User: The target is a STAS/SEC14 domain-containing protein from Corallococcus, possibly just one domain of it.

Target sequence: MAVLREWVFGTQRVSLEDSDILWIKVRGAFSETDVRELVDLFHELEAGPDKPLYLVADLSTSEGLSVAPRKYLAKHLSPTWFRAVCFFGAKRTHREVLRALVAVVNFTSGTRVEAEFVDSEARARAWLESHRRRQQAAPR

Starting nanobody, numbered sequentially along the chain: DVQLVESGGGLVQPGGSLRLSCAASESIFSGYFMAWYRQGPGEQRELVAVIFSDGLALYADSVKGRFTISRDNAKNMVYLLMSNLRPEDTAVYYCNRDPSSPWGQGTQVTVSS

This is the structural model for those sequences.
């Protein structure tokens, strides 16, 4: 498994692994500028139904999302970008904000983006590998 | 035993207003986002508005500027103030924290001349 590309948005570090796994390390507050850059990155990577991405976010050093970045995500996030999403290391209050965003996206889109919350990077990687294997073995 | 009770629906003319209320148990409400959904005749249930535990509100485009969601955390209450109502707003309205939780009975809103 190889990191193909890396980006830095403010204090946030983003990397692409194996062409379809986007890792985000969040440090501090994820600003509206950072969220705009992240949305632009999904467009640059051409994320969508033909090329869905896994998103894995390390929230262990996150200070959360304030009003402006939450509004921007709610308006511009596309569920078709994602094969599945995994978050780890989040404080409870940050986890509940993300659960709300996922629930809104899933309900309004009629699609079901699978999202998982785990305690560590090791568990996130295990979940990702299990999910990938289930996708490859799915019946027709 | 009932964990969600919606109220405040009724019959109203186009352009009118209604205020819906939702009483929720503390176990459903405390620390969680809450939302209003609606289901019109022959339609699928759709999200109308979301309010986070810190008071940030998000709205479906179809109701933005006309509806206001609010919450009272001390009373475990969620409200939906609906203004400038249209016939297409006719639906049963439900509150819930997320679609996987059990639904209440809902409250009927009917907008007709």
């Amino acid at each position: 498994m190889a990191v193909l590309r890396e980006w830095v948005f403010g204090t946030q570090r983003v990397s692409l692994e194996d062409s379809d796994i986007l890792w985000i390390k969040v440090r501090g507050a994820f600003s509206e500028t950072d969220v705009r850059e992240l949305v632009d990155l999904f467009h640059e990577l051409e994320a969508g139904p033909d090329k869905p991405l896994y998103l894995v976010a390390d929230l262990s050093t996150s200070e959360g999302l304030s009003v402006a970045p939450r509004k921007y995500l709610a308006k511009h996030l596309s569920p078709t970008w994602f094969r599945a999403v995994c978050f780890f290391g989040a404080k409870r209050t940050h986890r509940e904000v993300l659960r709300a965003l996922v629930a809104v996206v899933n309900f309004t889109s009629g699609t079901r983006v699978e999202a998982e919350f785990v305690d560590s990077e090791a568990r996130a990687r295990a979940w990702l590998e299990s999910h990938r294997r289930r996708q490859q073995a799915a019946p027709r | 035993d009932v964990q969600l009770v919606e109220s405040g629906g009724g019959l109203v003319q186009p352009g009118g207003s209604l205020r819906l209320s939702c009483a929720a148990s503390e176990s459903i409400f405390s620390g969680y986002f809450m939302a209003w959904y609606r289901q019109g005749p022959g339609e699928q249930r759709e999200l109308v508005a979301v309010i986070f535990s810190d008071g940030l509100a998000l709205y479906a485009d179809s109701v933005k500027g006309r509806f206001t969601i609010s919450r009272d955390n001390a009373k475990n209450m969620v409200y939906l103030l609906m203004s400038n109502l249209r016939p297409e707003d006719t639906a049963v309205y439900y509150c819930n924290r997320d679609p996987s939780s059990p639904w209440g009975q809902g409250t009927q809103v009917t907008v007709s001349s």

Expert: Every structure and outcome here reflects a computer prediction of the interface, and none is a laboratory measurement.

User: What does asparagine in place of Gly31, in the binder's CDR1, do?

Expert: The ranking is essentially unchanged. Neither the starting design nor this variant has a reliable placement on the target, so there are no contacts to compare, and glycine stays.

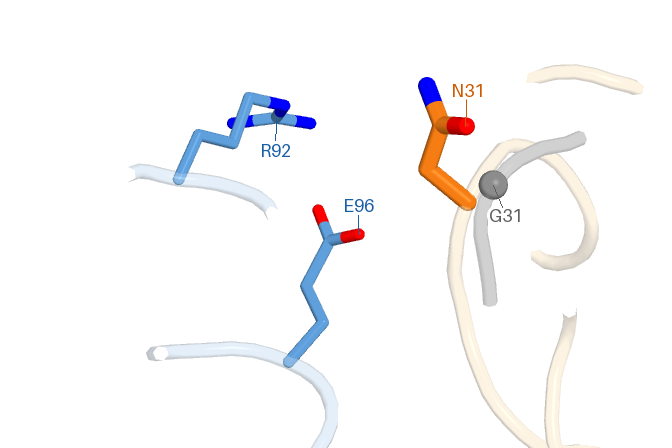
Asparagine in place of Gly31 near target Arg92 and Glu96, with the old side chain gray, the new one orange and target residues blue. Dashes in these pictures mark polar contacts in a single prediction; some don't hold up in repeat predictions, and the text doesn't count them.

User: And phenylalanine in place of Pro99, in CDR3?

Expert: That ranks worse than the starting design. With the binding mode still uncertain, contacts cannot say why. Proline remains.

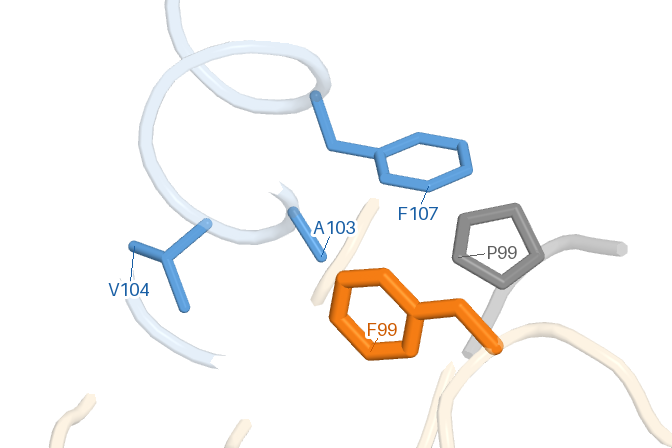
Phenylalanine in place of Pro99, with target Ala103, Val104 and Phe107.

User: What about leucine in place of Ser30 in CDR1, together with phenylalanine in place of Leu56 in CDR2?

Expert: This variant also ranks worse. The added hydrophobic bulk brings no dependable binding mode, and the two effects cannot be separated. Both mutations are dropped.

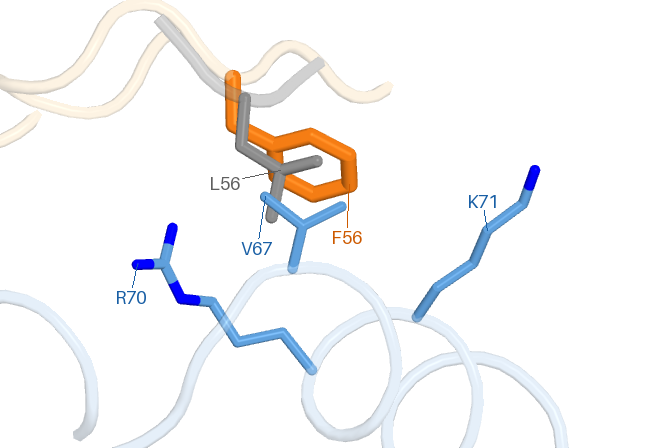
Phenylalanine in place of Leu56, with target Val67, Arg70 and Lys71.

User: How does arginine in place of Tyr32, in CDR1, fare?

Expert: The modelled interface improves greatly, making this the best design so far. The nanobody now takes up a defined position against target helices, with its Arg32 resting on the target's Glu96. A long, positive side chain plausibly suits that acidic residue, although it also comes close to the like charge of target Arg92.

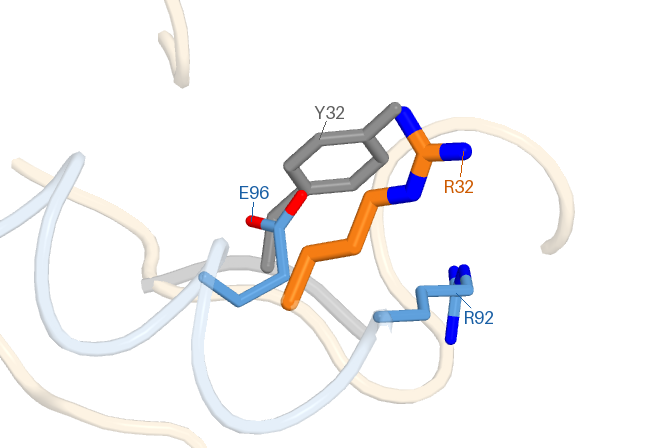
Arginine in place of Tyr32, with target Arg92 and Glu96.

User: With Arg32 kept, what happens with tryptophan in place of Val50, in CDR2?

Expert: Predicted affinity falls sharply, so valine stays. It sits against target Val104, whereas the tryptophan variant has no clear docking position. The large, rigid indole probably does not fit the space.

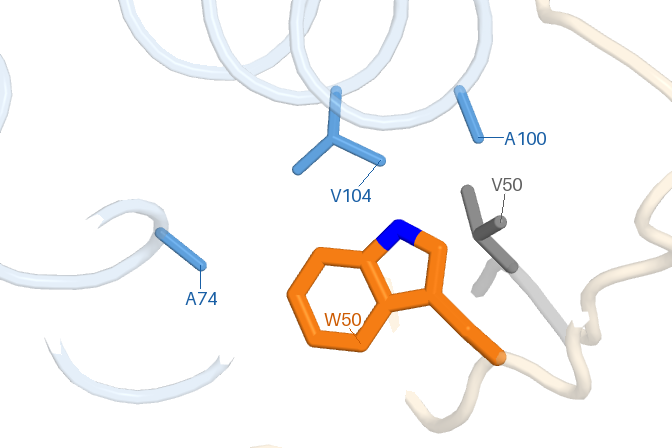
Tryptophan in place of Val50, with target Ala74, Ala100 and Val104.

User: And histidine in place of Arg32?

Expert: It ranks worse, and arginine is retained. Histidine still lies against target Glu96, adds a hydrogen bond to it and avoids the charge conflict with target Arg92. Elsewhere, though, binder Phe52 loses contact with target Leu101, and binder Arg97 loses its salt bridge to Glu96. Those losses may outweigh the local gain.

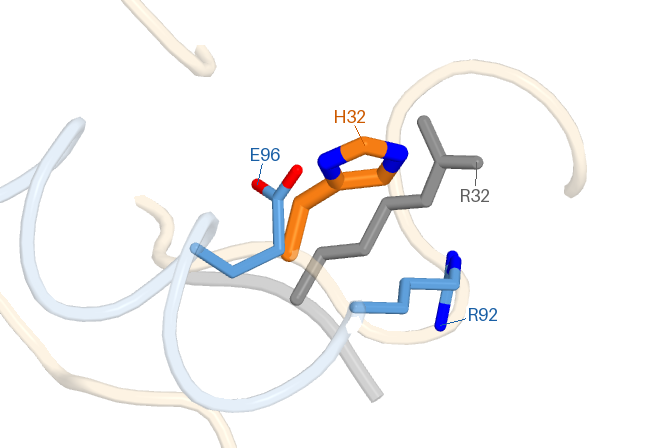
Histidine in place of Arg32, with target Arg92 and Glu96.

User: What does leucine in place of Gly31 do?

Expert: The modelled interface deteriorates badly, and the mutation is dropped. Glycine only grazes target Glu96, yet with leucine the docking becomes uncertain. A branched hydrophobic group may crowd this spot, or the loop may need glycine's flexibility. Asparagine made no difference earlier, but that design had no defined binding mode to lose.

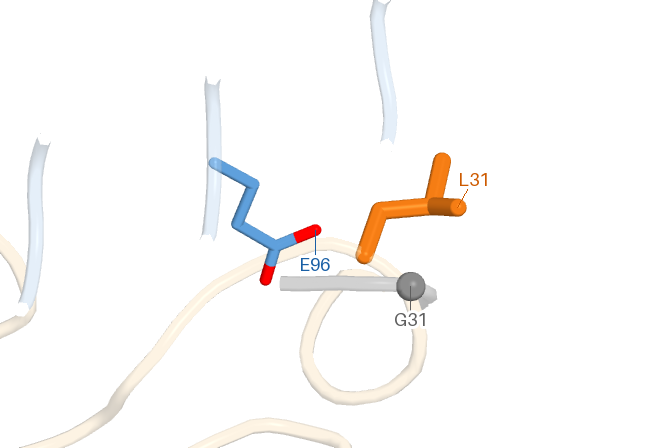
Leucine in place of Gly31, with target Glu96.

User: How about threonine in place of Ser30?

Expert: The ranking holds about level, so serine stays. Neither residue touches the target consistently. Binder Arg32 gains a salt bridge to target Glu96 in this variant, without a clear overall benefit.

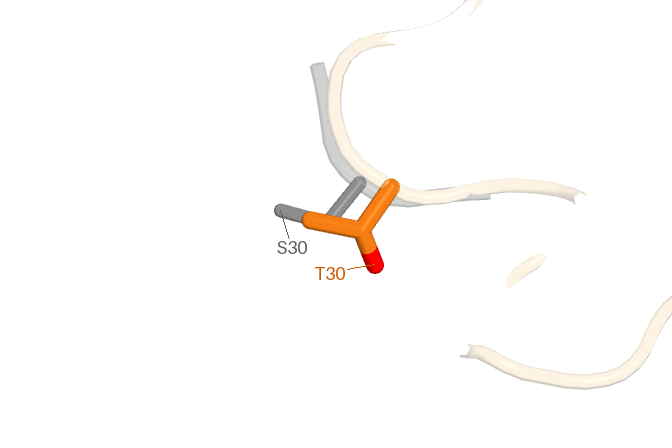
Threonine in place of Ser30, with no target residue close enough to draw.

User: What comes of serine in place of Asp54, in CDR2?

Expert: The variant is predicted to bind much more weakly. Aspartate forms a salt bridge with target Arg70, which short, neutral serine cannot reproduce, and the nanobody's placement becomes unreliable. That charge pair appears to be an anchor, and Asp54 stays.

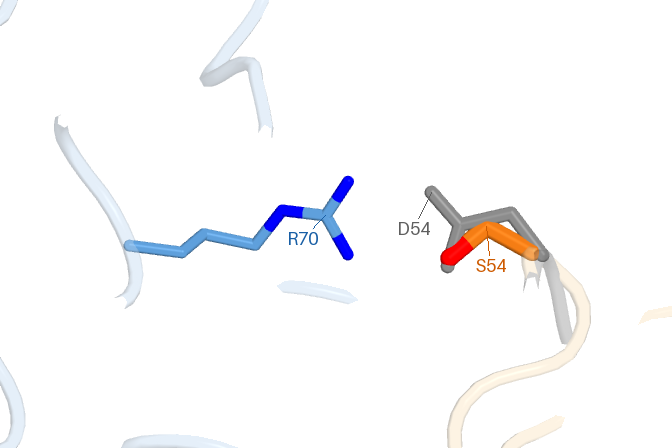
Serine in place of Asp54, laid onto the earlier design's pose, with target Arg70.

User: And serine in place of Ala57, in the same loop?

Expert: Predicted affinity hardly moves. Neither side chain makes lasting contact with the target, so the new hydroxyl presumably has little to offer. Alanine is kept.

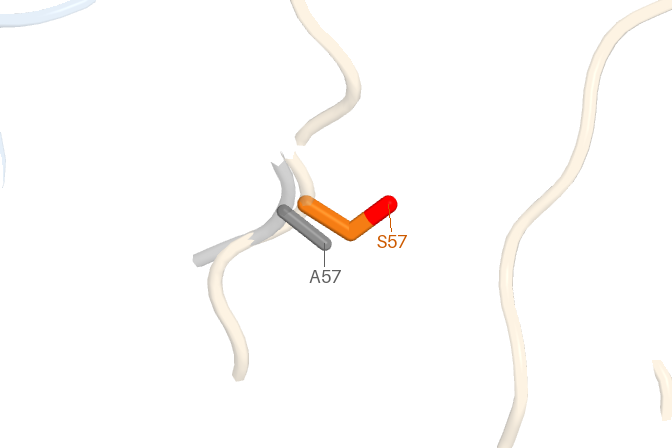
Serine in place of Ala57, with no target residue near enough to show.

User: What about tyrosine in place of Phe33 in CDR1, along with isoleucine in place of Leu58 in CDR2?

Expert: The pair ranks better and becomes the best design so far. Tyrosine lies against target Arg99, Ala100 and Ala103, just as phenylalanine did. Where leucine only brushed target Ala74 and Val104, isoleucine sits firmly against them. Its branch nearer the backbone may fit these small hydrophobic residues better, but neither mutation appears alone, so the credit cannot be assigned.

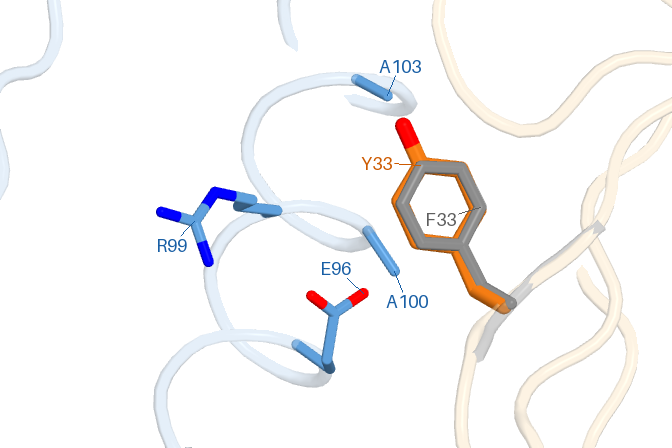
Tyrosine in place of Phe33, with target Glu96, Arg99, Ala100 and Ala103.

User: On that design, how do tyrosine in place of Gly31 and tryptophan in place of Asp54 fare?

Expert: They rank far worse, and neither is kept. Glycine's light touch on target Glu96 and aspartate's salt bridge to target Arg70 give way to a complex with no settled arrangement. Both positions have already suffered from single mutations, so either could be responsible.

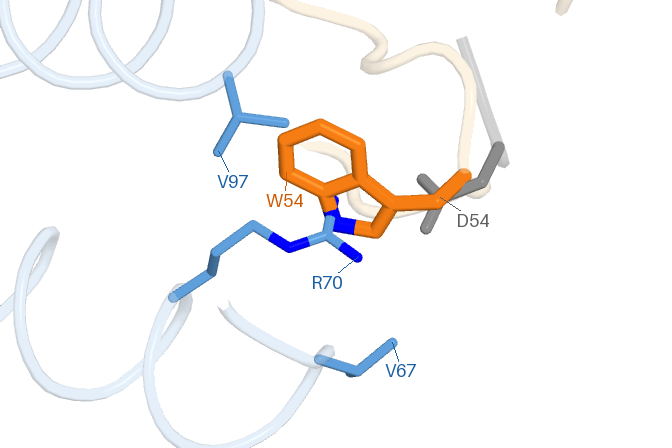
Tryptophan in place of Asp54, laid onto the earlier design's pose, with target Val67, Arg70 and Val97.

User: What about glycine in place of Phe52 with phenylalanine in place of Leu56, both in CDR2?

Expert: Predicted affinity falls steeply, so both are discarded. Binder Phe52 nestles among target Arg70, Val97, Ala100 and Leu101, while Leu56 lies along target Val67, Arg70 and Lys71. The variant cannot be placed reliably. Removing the ring at 52 likely leaves a hydrophobic gap, though the bulkier residue at 56 may also contribute.

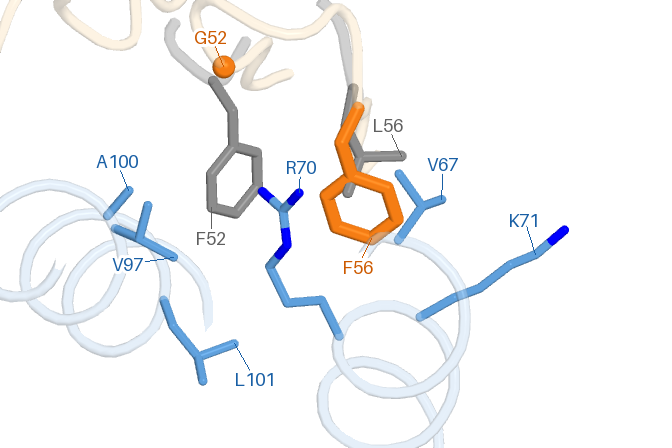
Glycine in place of Phe52 and phenylalanine in place of Leu56, with target Val67, Arg70, Lys71, Val97, Ala100 and Leu101.

User: And asparagine in place of Ser100, in CDR3?

Expert: It ranks about the same, and serine remains. Neither residue engages the target consistently. Binder Leu56 loses its contact with target Val67, at no evident cost.

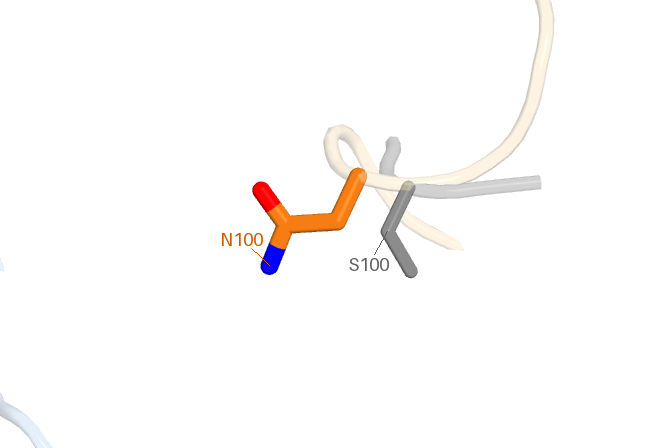
Asparagine in place of Ser100, with no target residue close enough to draw.

User: What happens with arginine in place of Tyr33 and methionine in place of Arg97, in CDR3?

Expert: The modelled interface deteriorates severely, and both mutations are dropped. Tyrosine covered target Arg99, Ala100 and Ala103, and binder Arg97 formed a salt bridge with target Glu96 despite the like charge of target Arg99 nearby. The variant has no well-defined docking. Methionine cannot make that bridge, and arginine at 33 could repel target Arg99, so either might be the cause.

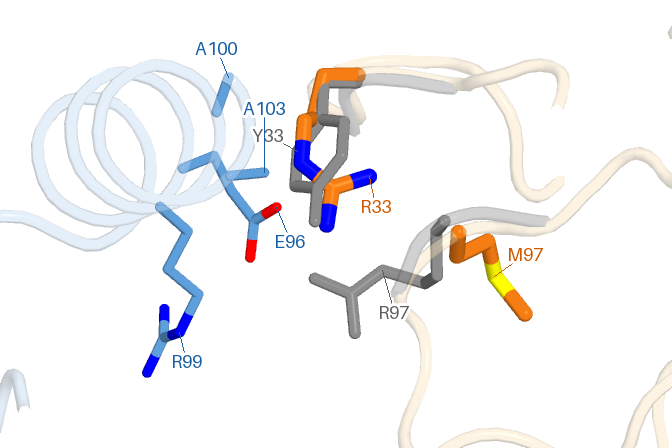
Arginine in place of Tyr33 and methionine in place of Arg97, laid onto the earlier design's pose, with target Glu96, Arg99, Ala100 and Ala103.

User: How does leucine in place of Val50 do?

Expert: This variant is predicted to bind more tightly and is now the best design so far. Valine reached only target Val104, while leucine also meets target Ala100. There seems to be room for a little more aliphatic bulk here, though not for tryptophan.

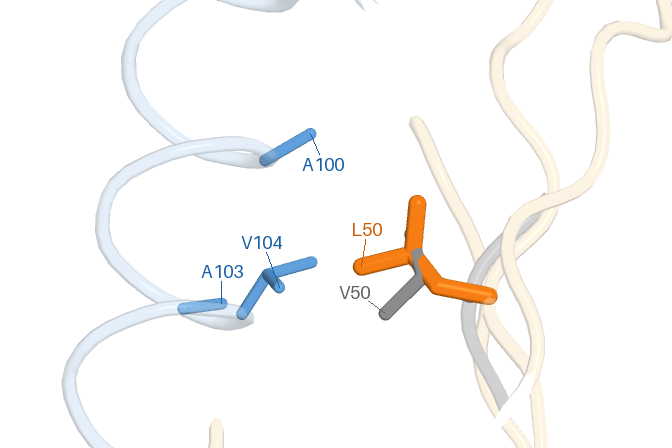
Leucine in place of Val50, with target Ala100, Ala103 and Val104.

User: And tyrosine in place of Phe52?

Expert: It ranks far worse, so phenylalanine stays. The ring sat among target Arg70, Val97, Ala100 and Leu101, and adding just a hydroxyl leaves the binding mode uncertain. That mostly hydrophobic pocket may lack the space or a hydrogen-bonding partner for it.

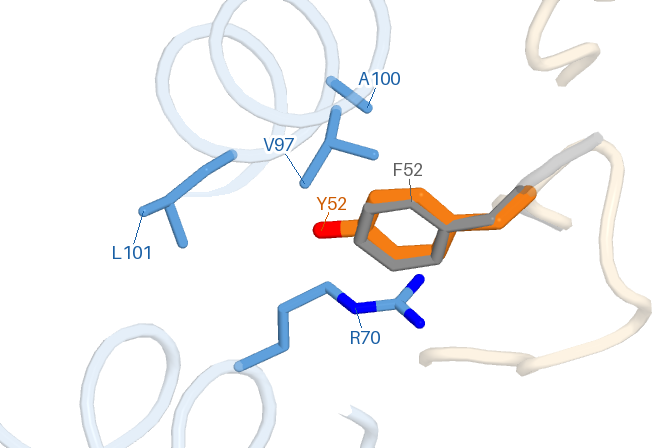
Tyrosine in place of Phe52, with target Arg70, Val97, Ala100 and Leu101.

User: Which design is best overall?

Expert: The one carrying Arg32, Tyr33, Leu50 and Ile58. It ranks far better than the starting design, and its predicted interface is moderately confident.

Final sequence: DVQLVESGGGLVQPGGSLRLSCAASESIFSGRYMAWYRQGPGEQRELVALIFSDGLAIYADSVKGRFTISRDNAKNMVYLLMSNLRPEDTAVYYCNRDPSSPWGQGTQVTVSS

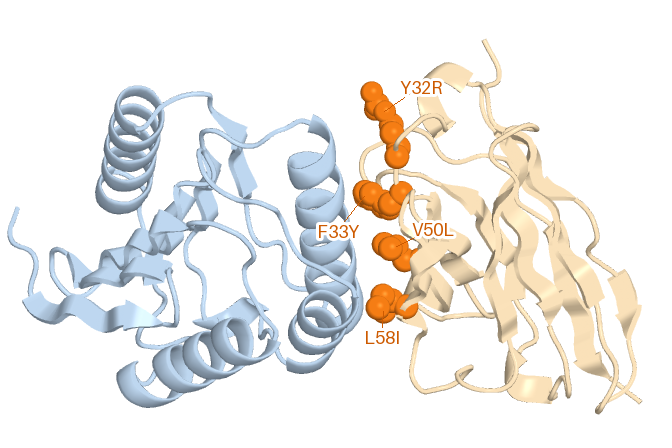
The whole final complex, with the target pale blue, the binder pale orange and side chains that differ from the start as orange spheres.

User: What does this target want from a binder?

Expert: The predictions favor close-fitting hydrophobic side chains on its helices, flanked by complementary charges. On the binder, that means phenylalanine at 52 beside target Val97, Ala100 and Leu101, medium aliphatic residues at 50 and 58 around target Val104, and an aromatic ring at 33 over target Ala100 and Ala103. Binder Leu56 lies along target Val67, Arg70 and Lys71, while framework Tyr37 and Leu47 join CDR3's Pro99 against target Phe107.

For charge, they favor binder Asp54 opposite target Arg70, and binder Arg32 and Arg97 near target Glu96, though the evidence for Arg97 comes from its contacts and a double mutation. Small polar swaps at binder positions 30, 57 and 100 change little. The predictions argue against bulk at 31, an oversized ring at 50, a hydroxyl on the ring at 52 and loss of the negative charge at 54.